# An antibody Fv against a bacterial PepSY domain-containing protein

Let us begin with the surface our binder covers. It belongs to a bacterial PepSY domain-containing protein and runs across several strands and their neighbouring loops, where many lysines lie among tyrosines, glutamates and a few small nonpolar residues.

Here is the target: MKQLALTILLATISISAHAKKECTSEPKDKWMTEEAFKKKVEAEGYKISKFKQPGTCYEIYGTNKEGKKVEIYFNPVDGSIVKAK

And here is the starting antibody Fv: VH: EVQLLESGGGLVQPGGSLRLSCAASGFDFDFEYMSWVRQAPGKGLEWVSSINSDGDEIYYADSVKGRFTISRDNSKNTLYLQMNSLRAEDTAVYYCARTHHEFDDDDLLMDVWGQGTTVTVSS VL: QAVLTQPASLSASPGASASLTCTLRSGISVGGYYIYWYQQKPGSPPQYLLRYYSDSNKQQGSGVPSRFSGSKDASANAGILLISGLQSEDEADYYCMIGLNNRGVFGGGTKLTVL

Computed backbone of the complex, before any changes:
């Protein structure tokens, strides 16, 4: 009995499968309000210099806790990060 | 009111140089991509170049790469296009445009355009 | 082979609708791209009209009337600009555009005549 049971520690990389050009497929009535979103993001330590709403995303330009400039795209439903530049 | 105003066009001989300027007002210039688009007389639109908000991502059309340099001065809210080794086919109206480079790297929304400045390359 | 192909001209009557097509080259699927539309009147710069990716991911330009709308025809591999209730001021050149590898690519433009 050869159990070359390869330990499948090949990390299942949890790849978020976002549709191209979309942060969410949910309609706008499921999105956080702009006000609620900004409060959440500021509470997480970001300083927002500019807010935009490209496509199905919320986007900020600003600084993180360390004061480094960031540009980040968020899922507007739950405020999760989709892409950081 | 968002405004873009190009300047610096003129008549120049082949092989010459010009620098175009685009003065921006009414928006946060420091947080926008910018583009140059040109239109030869009686012809369609041709994208020329784009630059990100910090000036460290720059793209050119193949027709101008190596001859044209896009730049910006965020302290002056001004976009530039340095055009060297000019050719007759560079004759066009040159527009600057505010550009949203969105989620993916193949997005280029040019939502506000200037009035254009005319470049004529002729002997 | 052009990346985007538009018919050179189109005529339609006042009050009717015009459907302007923007066909992507074989090997480039319309479903994967924002299709941007611009209007240009003689002697004026282009103006952004709208972009369309899907019904849930689209944007109307500022001040652009709702009678301008975008869609896609997947079987024709084309973006569509629909102008309903045509008015004489809609007579203009119309350009489609996509972003491709961080570069802008325009179609050749369609001259719309309203008569």
């Amino acid at each position: 009995m050869k159990q070359l049971a390869l330990t499948i520690l090949l990390a299942t990389i949890s790849i978020s499968a976002h549709a191209k050009k979309e942060c969410t497929s949910e309609p706008k009535d499921k999105w956080m309000t702009e006000e609620a979103f900004k409060k959440k993001v500021e509470a997480e330590g970001y300083k927002i210099s500019k807010f935009k709403q490209p496509g199905t995303c919320y986007e900020i330009y600003g600084t993180n806790k360390e004061g480094k400039k960031v540009e980040i795209y968020f899922n507007p439903v739950d405020g999760s990060i989709v892409k950081a530049k | 009111e968002v405004q873009l105003l190009e300047s610096g066009g003129g008549l120049v001989q082949p092989g010459g140089s010009l620098r175009l300027s685009c003065a921006a007002s009414g928006f946060d210039f420091d947080f926008e991509y910018m583009s140059w688009v040109r239109q030869a007389p009686g012809k369609g639109l041709e994208w020329v170049s784009s630059i990100n908000s910090d000036g460290d991502e720059i793209y050119y059309a193949d027709s101008v790469k190596g001859r044209f340099t896009i730049s910006r001065d965020n302290s002056k809210n001004t976009l530039y296009l340095q055009m060297n080794s000019l050719r007759a086919e560079d004759t066009a109206v040159y527009y600057c445009a505010r550009t949203h480079h969105e989620f993916d790297d193949d997005d280029l929304l040019m939502d506000v355009w200037g009035q254009g400045t005319t470049v004529t390359v002729s002997s | 082979q052009a990346v985007l192909t538009q018919p050179a001209s189109l005529s339609a009557s006042p009050g009717a609708s015009a459907s302007l097509t923007c066909t992507l080259r074989s090997g480039i699927s319309v479903g994967g791209y924002y299709i941007y539309w611009y209007q240009q009147k003689p002697g004026s710069p282009p103006q952004y009209l709208l972009r369309y990716y899907s019904d849930s991911n689209k944007q109307q330009g500022s001040g652009v009337p709702s009678r301008f709308s975008g869609s896609k025809d997947a079987s024709a591999n084309a973006g569509i600009l629909l102008i309903s209730g045509l008015q004489s001021e809609d007579e203009a050149d119309y350009y489609c555009m996509i972003g491709l590898n961080n570069r802008g690519v325009f179609g050749g433009g369609t001259k719309l005549t309203v008569l």

Numbering is sequential along each chain, and I call binder residues heavy or light. At the outset, heavy CDR-H1 lies against target Lys50 and Lys52, CDR-H3 reaches from target Lys21 to Tyr73 and Lys85, and the light chain gathers around target Lys21.

All the structures and binding outcomes I describe are computed rather than measured. Each round makes one or more substitutions in the working design, meaning the best so far, and is judged against it.

Round 1. We start with heavy Asp106→Pro, and predicted binding moves downward. This CDR-H3 aspartate forms salt bridges with target Lys20 and Lys21, whereas the variant cannot be placed reliably on the target. Proline removes the charge and restricts the backbone, and either could be responsible.

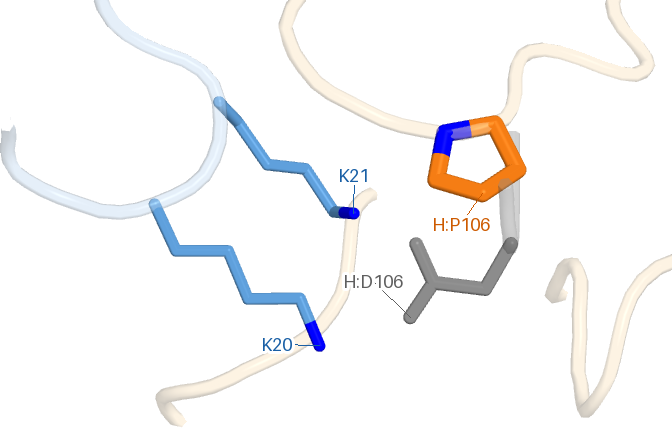
Heavy Asp106→Pro laid onto the earlier pose, with the old side chain gray, the new one orange, and target Lys20 and Lys21 blue. The close-ups each come from a single predicted structure, whose polar contacts are dashed; only those that persist from model to model count as bonds in the text.

Round 2. Binding after heavy Asp106→Ile is predicted to be weaker. Isoleucine leaves the backbone freer than proline does, but it cannot pair with target Lys20 or Lys21 either, and again no dependable complex emerges. The simplest inference from both variants is that the negative charge helps the starting design, which we keep.

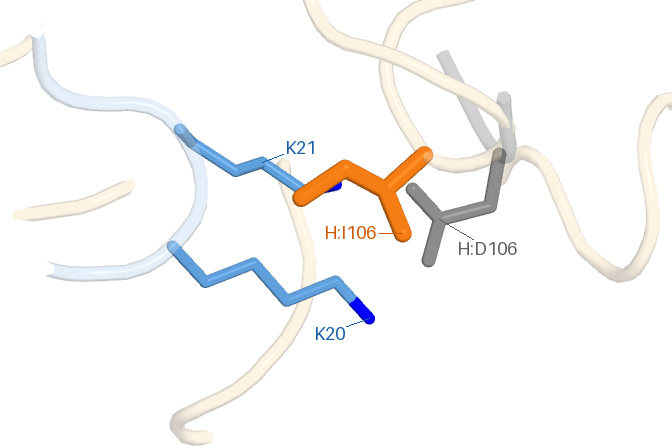
Heavy Asp106→Ile laid onto the earlier pose, beside target Lys20 and Lys21.

Round 3. The predicted effect of heavy His101→Val with heavy Phe103→Val is that binding gets weaker. In CDR-H3, the histidine hydrogen-bonds to target Lys85 and makes a backbone hydrogen bond with Tyr73. The phenylalanine rests against target Lys21, Cys23, Tyr73, Val82 and Lys83. Short, branched valines probably cannot reach as far, but the variant's placement is uncertain and we cannot divide the blame.

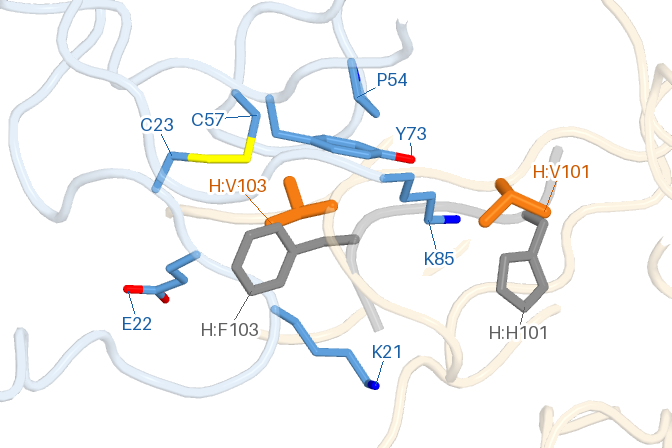
Heavy His101→Val and Phe103→Val laid onto the earlier pose, near target Lys21, Cys23, Tyr73 and Lys85.

Round 4. So, heavy Tyr33→Ser with light Tyr53→Lys versus the working design: the variant is predicted to bind more weakly. Heavy Tyr33, in CDR-H1, only grazes target Tyr61 and Lys85, while light Tyr53, in CDR-L2, lies against target Lys21. We have no trustworthy view of the new contacts. A positive charge beside that lysine could be unwelcome, though losing either ring might also matter.

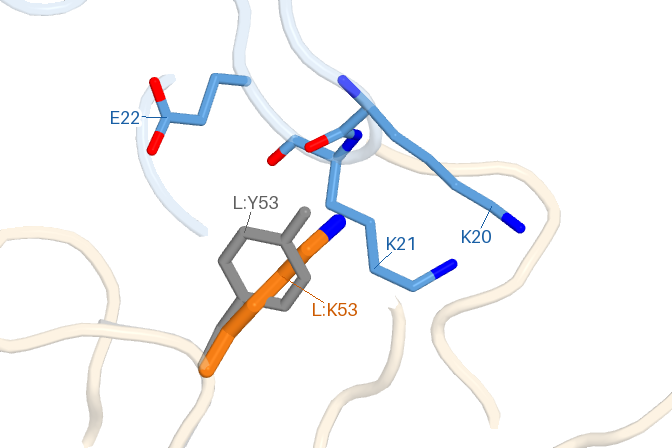
Light Tyr53→Lys laid onto the earlier pose, with target Lys20, Lys21 and Glu22.

Round 5. Between the working design and the light Tyr34→Leu variant, the better predicted binder is the working design. This CDR-L1 tyrosine also leans on target Lys21, and with leucine the complex is poorly defined. A flat aromatic ring may cradle the long lysine side chain better than a branched group can.

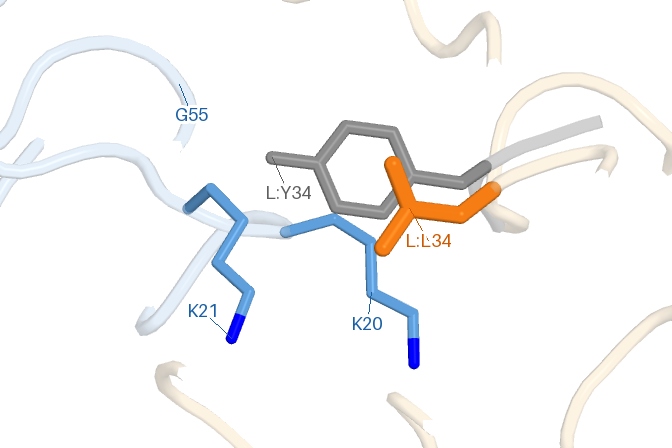
Light Tyr34→Leu with target Lys20, Lys21 and Gly55.

Round 6. With heavy Phe103→Tyr, the direction of predicted binding is downward. We add only a hydroxyl to the ring that meets target Cys23, Tyr73 and Val82, yet the variant finds no convincing position. My inference is that this largely nonpolar spot lacks either room or a partner for the hydroxyl. The starting design stays.

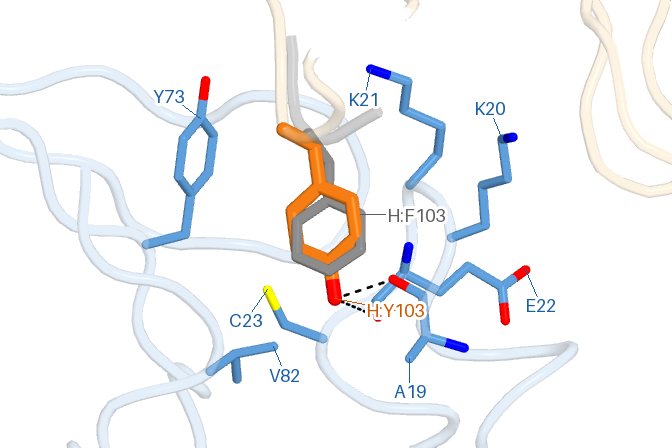
Heavy Phe103→Tyr among target Lys21, Cys23, Tyr73 and Val82.

Round 7. After heavy Phe31→Tyr and light Ser54→Val, predicted binding is far stronger, and we carry both forward. In CDR-H1, the tyrosine does what phenylalanine does, resting on target Ser49, Lys50 and Tyr61 with a backbone hydrogen bond to Lys52. In CDR-L2, valine, like serine, just brushes target Glu22. These local contacts do not explain the gain.

Elsewhere, heavy Asp28 settles against target Lys50, and target Lys85 gains a hydrogen bond from heavy Tyr33 and a salt bridge from heavy Glu57. Salt bridges from heavy Asp54 to target Lys69 and from heavy Asp106 to target Lys21 drop away. The binder may sit better overall, but this round cannot credit either substitution alone.

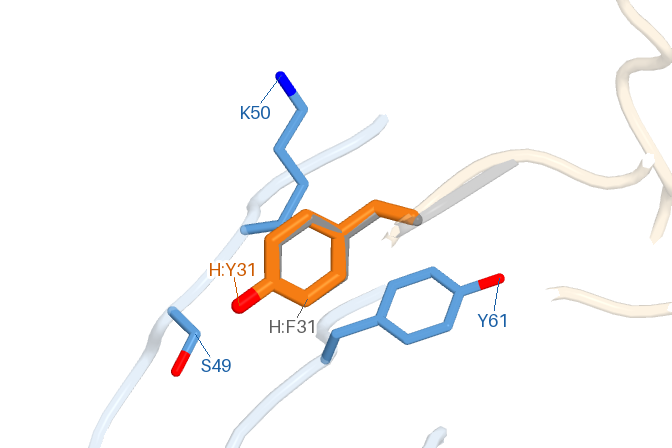
Heavy Phe31→Tyr with target Ser49, Lys50 and Tyr61, the old binder laid onto the new pose.

Round 8. The expected effect of heavy Asp28→Pro with heavy Tyr33→Phe is that binding gets much weaker. These CDR-H1 substitutions remove the carboxylate that pairs with target Lys50 and the hydroxyl that bonds to target Lys85. Either loss could matter, as could proline's stiffness, and the modelled complex is too uncertain to tell us more.

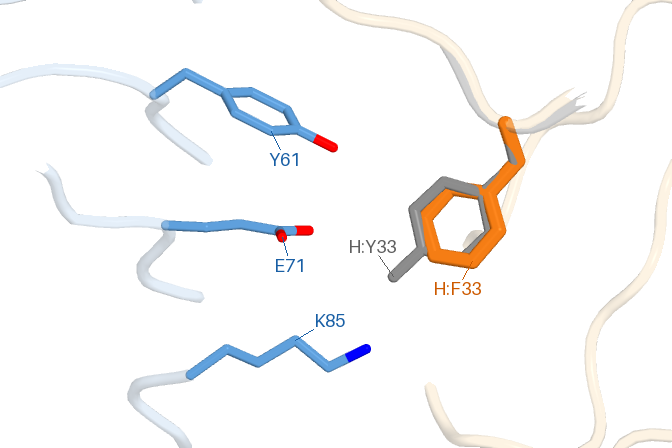
Heavy Tyr33→Phe laid onto the earlier pose, near target Tyr61, Glu71 and Lys85.

Round 9. Now heavy Asp28→Phe with heavy His100→Asp versus the working design: the variant is predicted to bind far more weakly. Heavy Phe28 touches target Ser49 in place of the salt bridge to Lys50. In CDR-H3, where histidine has no lasting contact, heavy Asp100 pairs with target Lys52 and hydrogen-bonds to Tyr61, but also sits near the like charges of target Glu59 and Glu71. The binder shifts, and heavy Tyr31 and Glu32 lose their bonds to target Lys52, with Glu32 turning to Lys50. The new contacts apparently fail to repay the disruption.

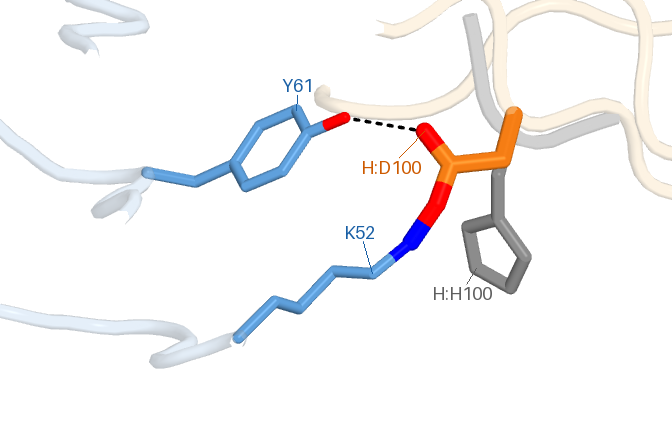
Heavy His100→Asp with target Lys52 and Tyr61, the old binder laid onto the new pose.

Round 10. Set heavy Asp107→Arg with light Gly32→Thr against the working design, and the working design is by far the better predicted binder. The CDR-H3 aspartate forms a salt bridge with target Lys21, which the CDR-L1 glycine scarcely reaches. Charge reversal is a plausible cause, although threonine could also crowd its loop, and the variant has no settled placement.

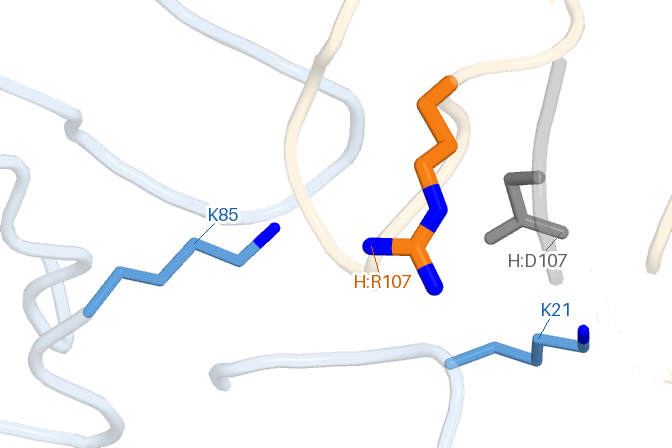
Heavy Asp107→Arg laid onto the earlier pose, with target Lys21 and Lys85.

Round 11. With heavy Phe103→Leu, predicted binding moves upward, and leucine joins the working design. Both side chains nestle among target Lys20, Lys21, Glu22, Cys23, Cys57, Tyr73, Val82 and Lys83, and the backbone hydrogen bond to Lys83 stays. Next door, heavy Glu102 loses a hydrogen bond to the backbone of target Gly55. The contacts give no clear reason for the gain. Perhaps leucine fits more comfortably, being longer than valine, more pliable than a ring and free of tyrosine's hydroxyl.

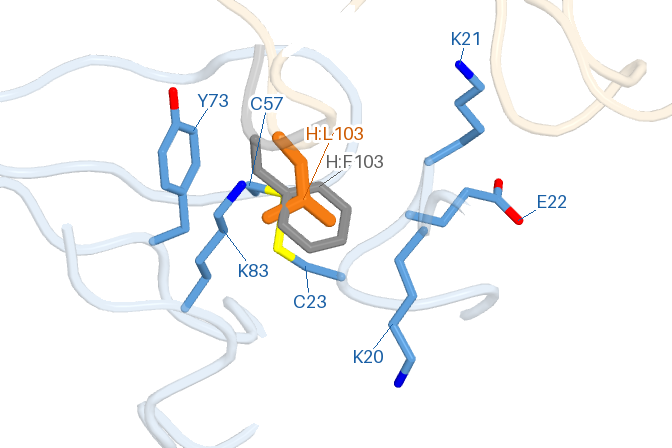
Heavy Phe103→Leu among target Lys21, Cys23, Cys57, Tyr73 and Lys83.

Round 12. After heavy Glu102→Tyr and light Val54→Ser, computed binding is far weaker. The CDR-H3 tyrosine keeps the backbone hydrogen bond to target Tyr73 and adds packing against Pro54 and Tyr73, while the serine gives up a faint contact with target Glu22. Target Lys21 gains bonds from heavy Asp106 and light Gly32. However, heavy His101 loses a hydrogen bond to target Tyr73, heavy Leu103 leaves target Val82, and heavy Asp105 parts from target Lys83. A disturbed CDR-H3 may be the cost of this pair.

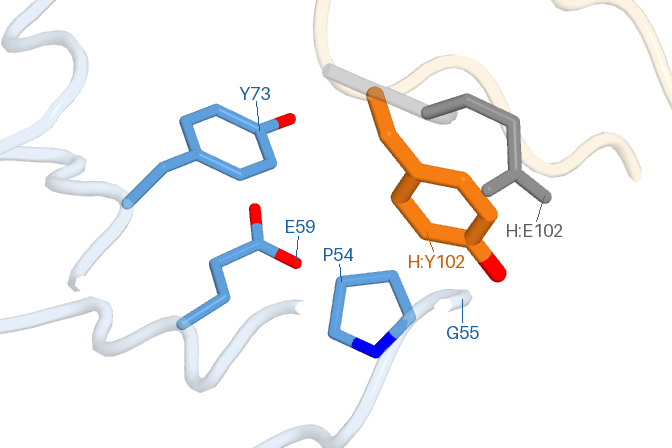
Heavy Glu102→Tyr with target Pro54, Gly55, Glu59 and Tyr73.

Round 13. The predicted effect of heavy Asp104→Gly is that binding gets much weaker. This CDR-H3 aspartate lies against target Lys20 and Lys21 and forms a salt bridge with the latter. Glycine offers neither packing nor charge and may loosen the loop, which could explain why no reliable complex appears.

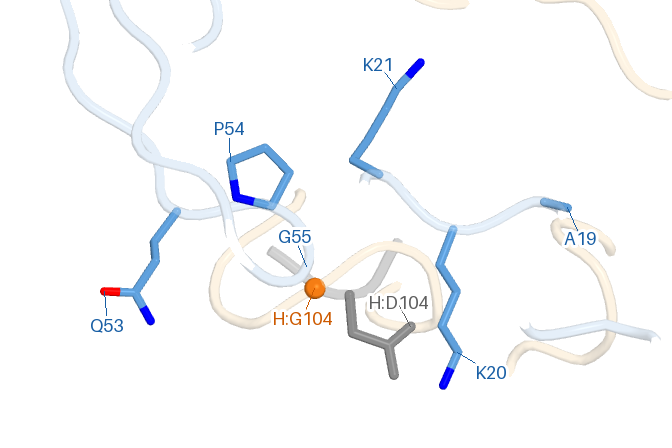
Heavy Asp104→Gly near target Lys20, Lys21, Pro54 and Gly55.

Round 14. So, heavy Tyr33→Phe with light Arg51→Trp versus the working design: the variant is expected to bind far more weakly. Phenylalanine again lacks the hydroxyl for target Lys85, and a bulky tryptophan replaces a framework arginine that only skims target Gly55. The new arrangement is unclear. Every variant lacking that hydroxyl has fared worse, which suggests it matters, but each carries a second substitution.

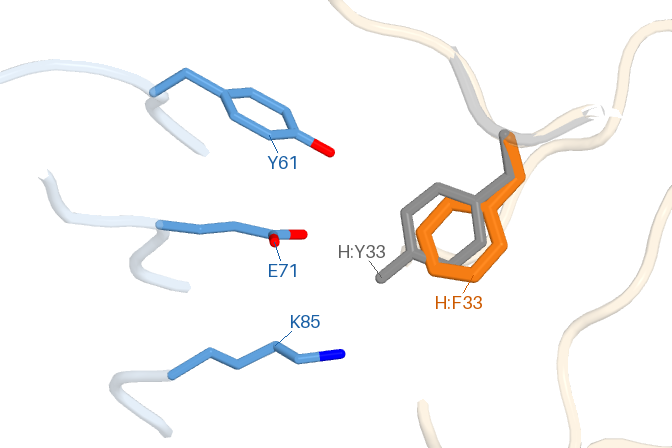
Heavy Tyr33→Phe laid onto the earlier pose, beside target Tyr61, Glu71 and Lys85.

Round 15. Of the working design and the heavy Glu102→Gln variant, the better predicted binder is the working design, by a wide margin. Glutamine keeps the backbone hydrogen bond to target Tyr73 and adds contact with Pro54. Yet heavy Glu57 and Asp105 lose their salt bridges to target Lys85, and heavy Asp107 no longer rests against target Lys21. Since the shape hardly changes, I infer that the charge helps on this lysine-rich surface, even without a salt bridge of its own.

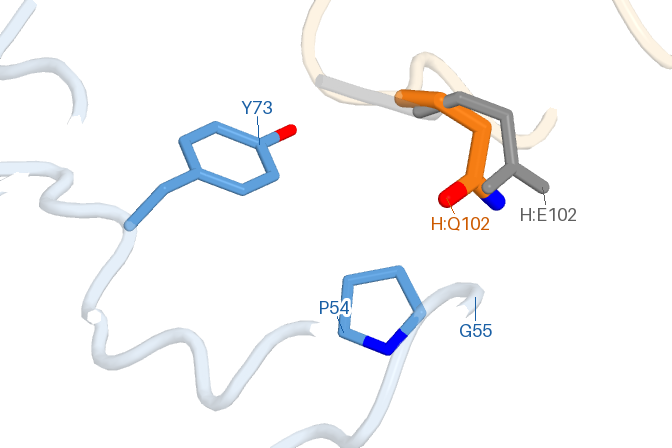
Heavy Glu102→Gln with target Pro54, Gly55 and Tyr73.

Round 16. For heavy Ser53→Arg with light Asn57→His, predicted binding moves sharply downward. The CDR-H2 serine hardly meets target Tyr61, whereas arginine pairs with target Glu71 and hydrogen-bonds to the Lys85 backbone. In CDR-L2, asparagine hydrogen-bonds to target Glu22 and sits against Glu22 and Thr56, but histidine makes only glancing contacts. The binder shifts, taking heavy Asp28 and Tyr31 off target Lys50 and bringing heavy Asp28 and Asp30 to target Lys69. Either substitution might drive this poor trade.

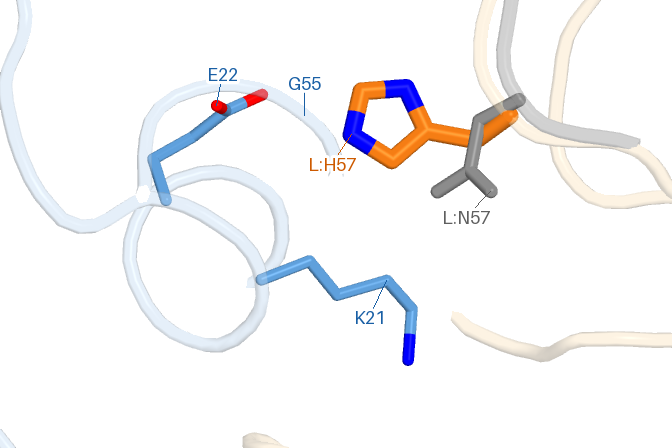
Light Asn57→His with target Lys21, Glu22 and Gly55, the old binder laid onto the new pose.

Round 17. After heavy Glu102→Tyr on its own, predicted binding is weaker. Tyrosine keeps the backbone bond to target Tyr73 and gains contact with Pro54. Meanwhile, heavy His101 loses a hydrogen bond to target Tyr73, and heavy Asp107 and light Tyr53 lose packing against target Lys21 and Glu22 respectively. That fits a preference for charge here. The drop is smaller than in round 12, suggesting that light Val54 contributes, though its faint contact does not explain how.

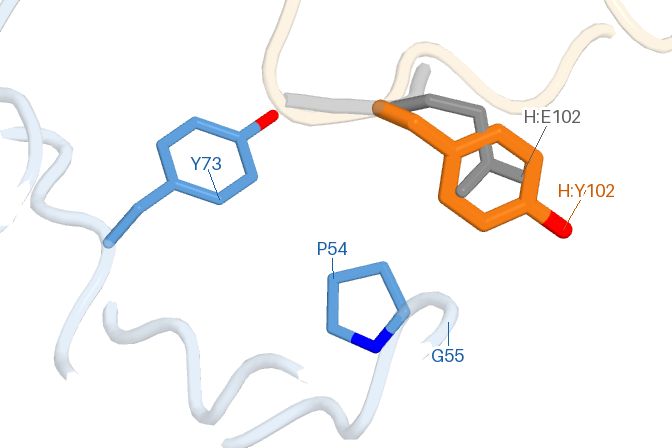
Heavy Glu102→Tyr beside target Pro54, Gly55 and Tyr73.

The best design overall is therefore that of round 11, carrying heavy Phe31→Tyr, heavy Phe103→Leu and light Ser54→Val. It is predicted to bind far better than the start, with moderate confidence in the modelled interface.

Here is its sequence: VH: EVQLLESGGGLVQPGGSLRLSCAASGFDFDYEYMSWVRQAPGKGLEWVSSINSDGDEIYYADSVKGRFTISRDNSKNTLYLQMNSLRAEDTAVYYCARTHHELDDDDLLMDVWGQGTTVTVSS VL: QAVLTQPASLSASPGASASLTCTLRSGISVGGYYIYWYQQKPGSPPQYLLRYYVDSNKQQGSGVPSRFSGSKDASANAGILLISGLQSEDEADYYCMIGLNNRGVFGGGTKLTVL

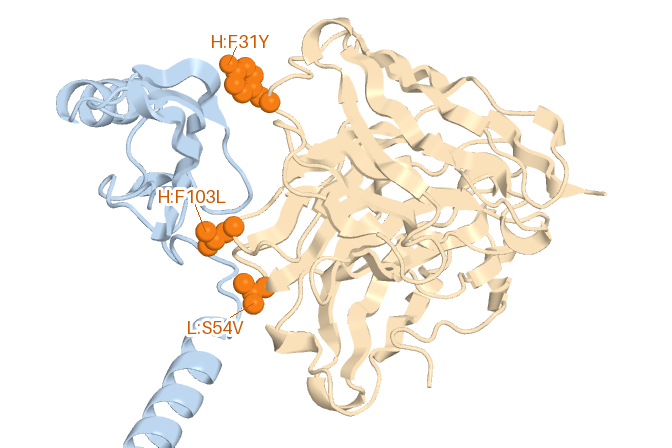
The whole final complex, with the target pale blue, the binder pale orange and the side chains that differ from the start as orange spheres.

What, then, does this target want? The predictions favor acidic side chains facing its lysines. Heavy Asp28, Glu32, Asp54 and Glu57 meet target Lys50, Lys52, Lys69 and Lys85 respectively. Heavy Asp104 and Asp107 share target Lys21, heavy Asp105 reaches target Lys83 and Lys85, and glutamate is preferred at heavy position 102.

Amid those charges, they favor a nonpolar leucine at heavy position 103, against target Cys23, Cys57, Tyr73 and Val82, with heavy His101 bonding to Tyr73 nearby. Tyrosines suit the flanks, with heavy Tyr31 on target Lys50 and Tyr61, heavy Tyr33 at target Lys85, and light Tyr34 and Tyr53 around target Lys21. Light Asn57 and Val54 belong beside target Glu22, although several of these preferences rest on paired substitutions.

The predictions argue against removing or reversing the negative charges in CDR-H3, adding a hydroxyl at heavy position 103, or stripping the rings from around target Lys21. They also disfavor new salt bridges that come at the price of moving CDR-H1 out of its place on target Lys50 and Lys52.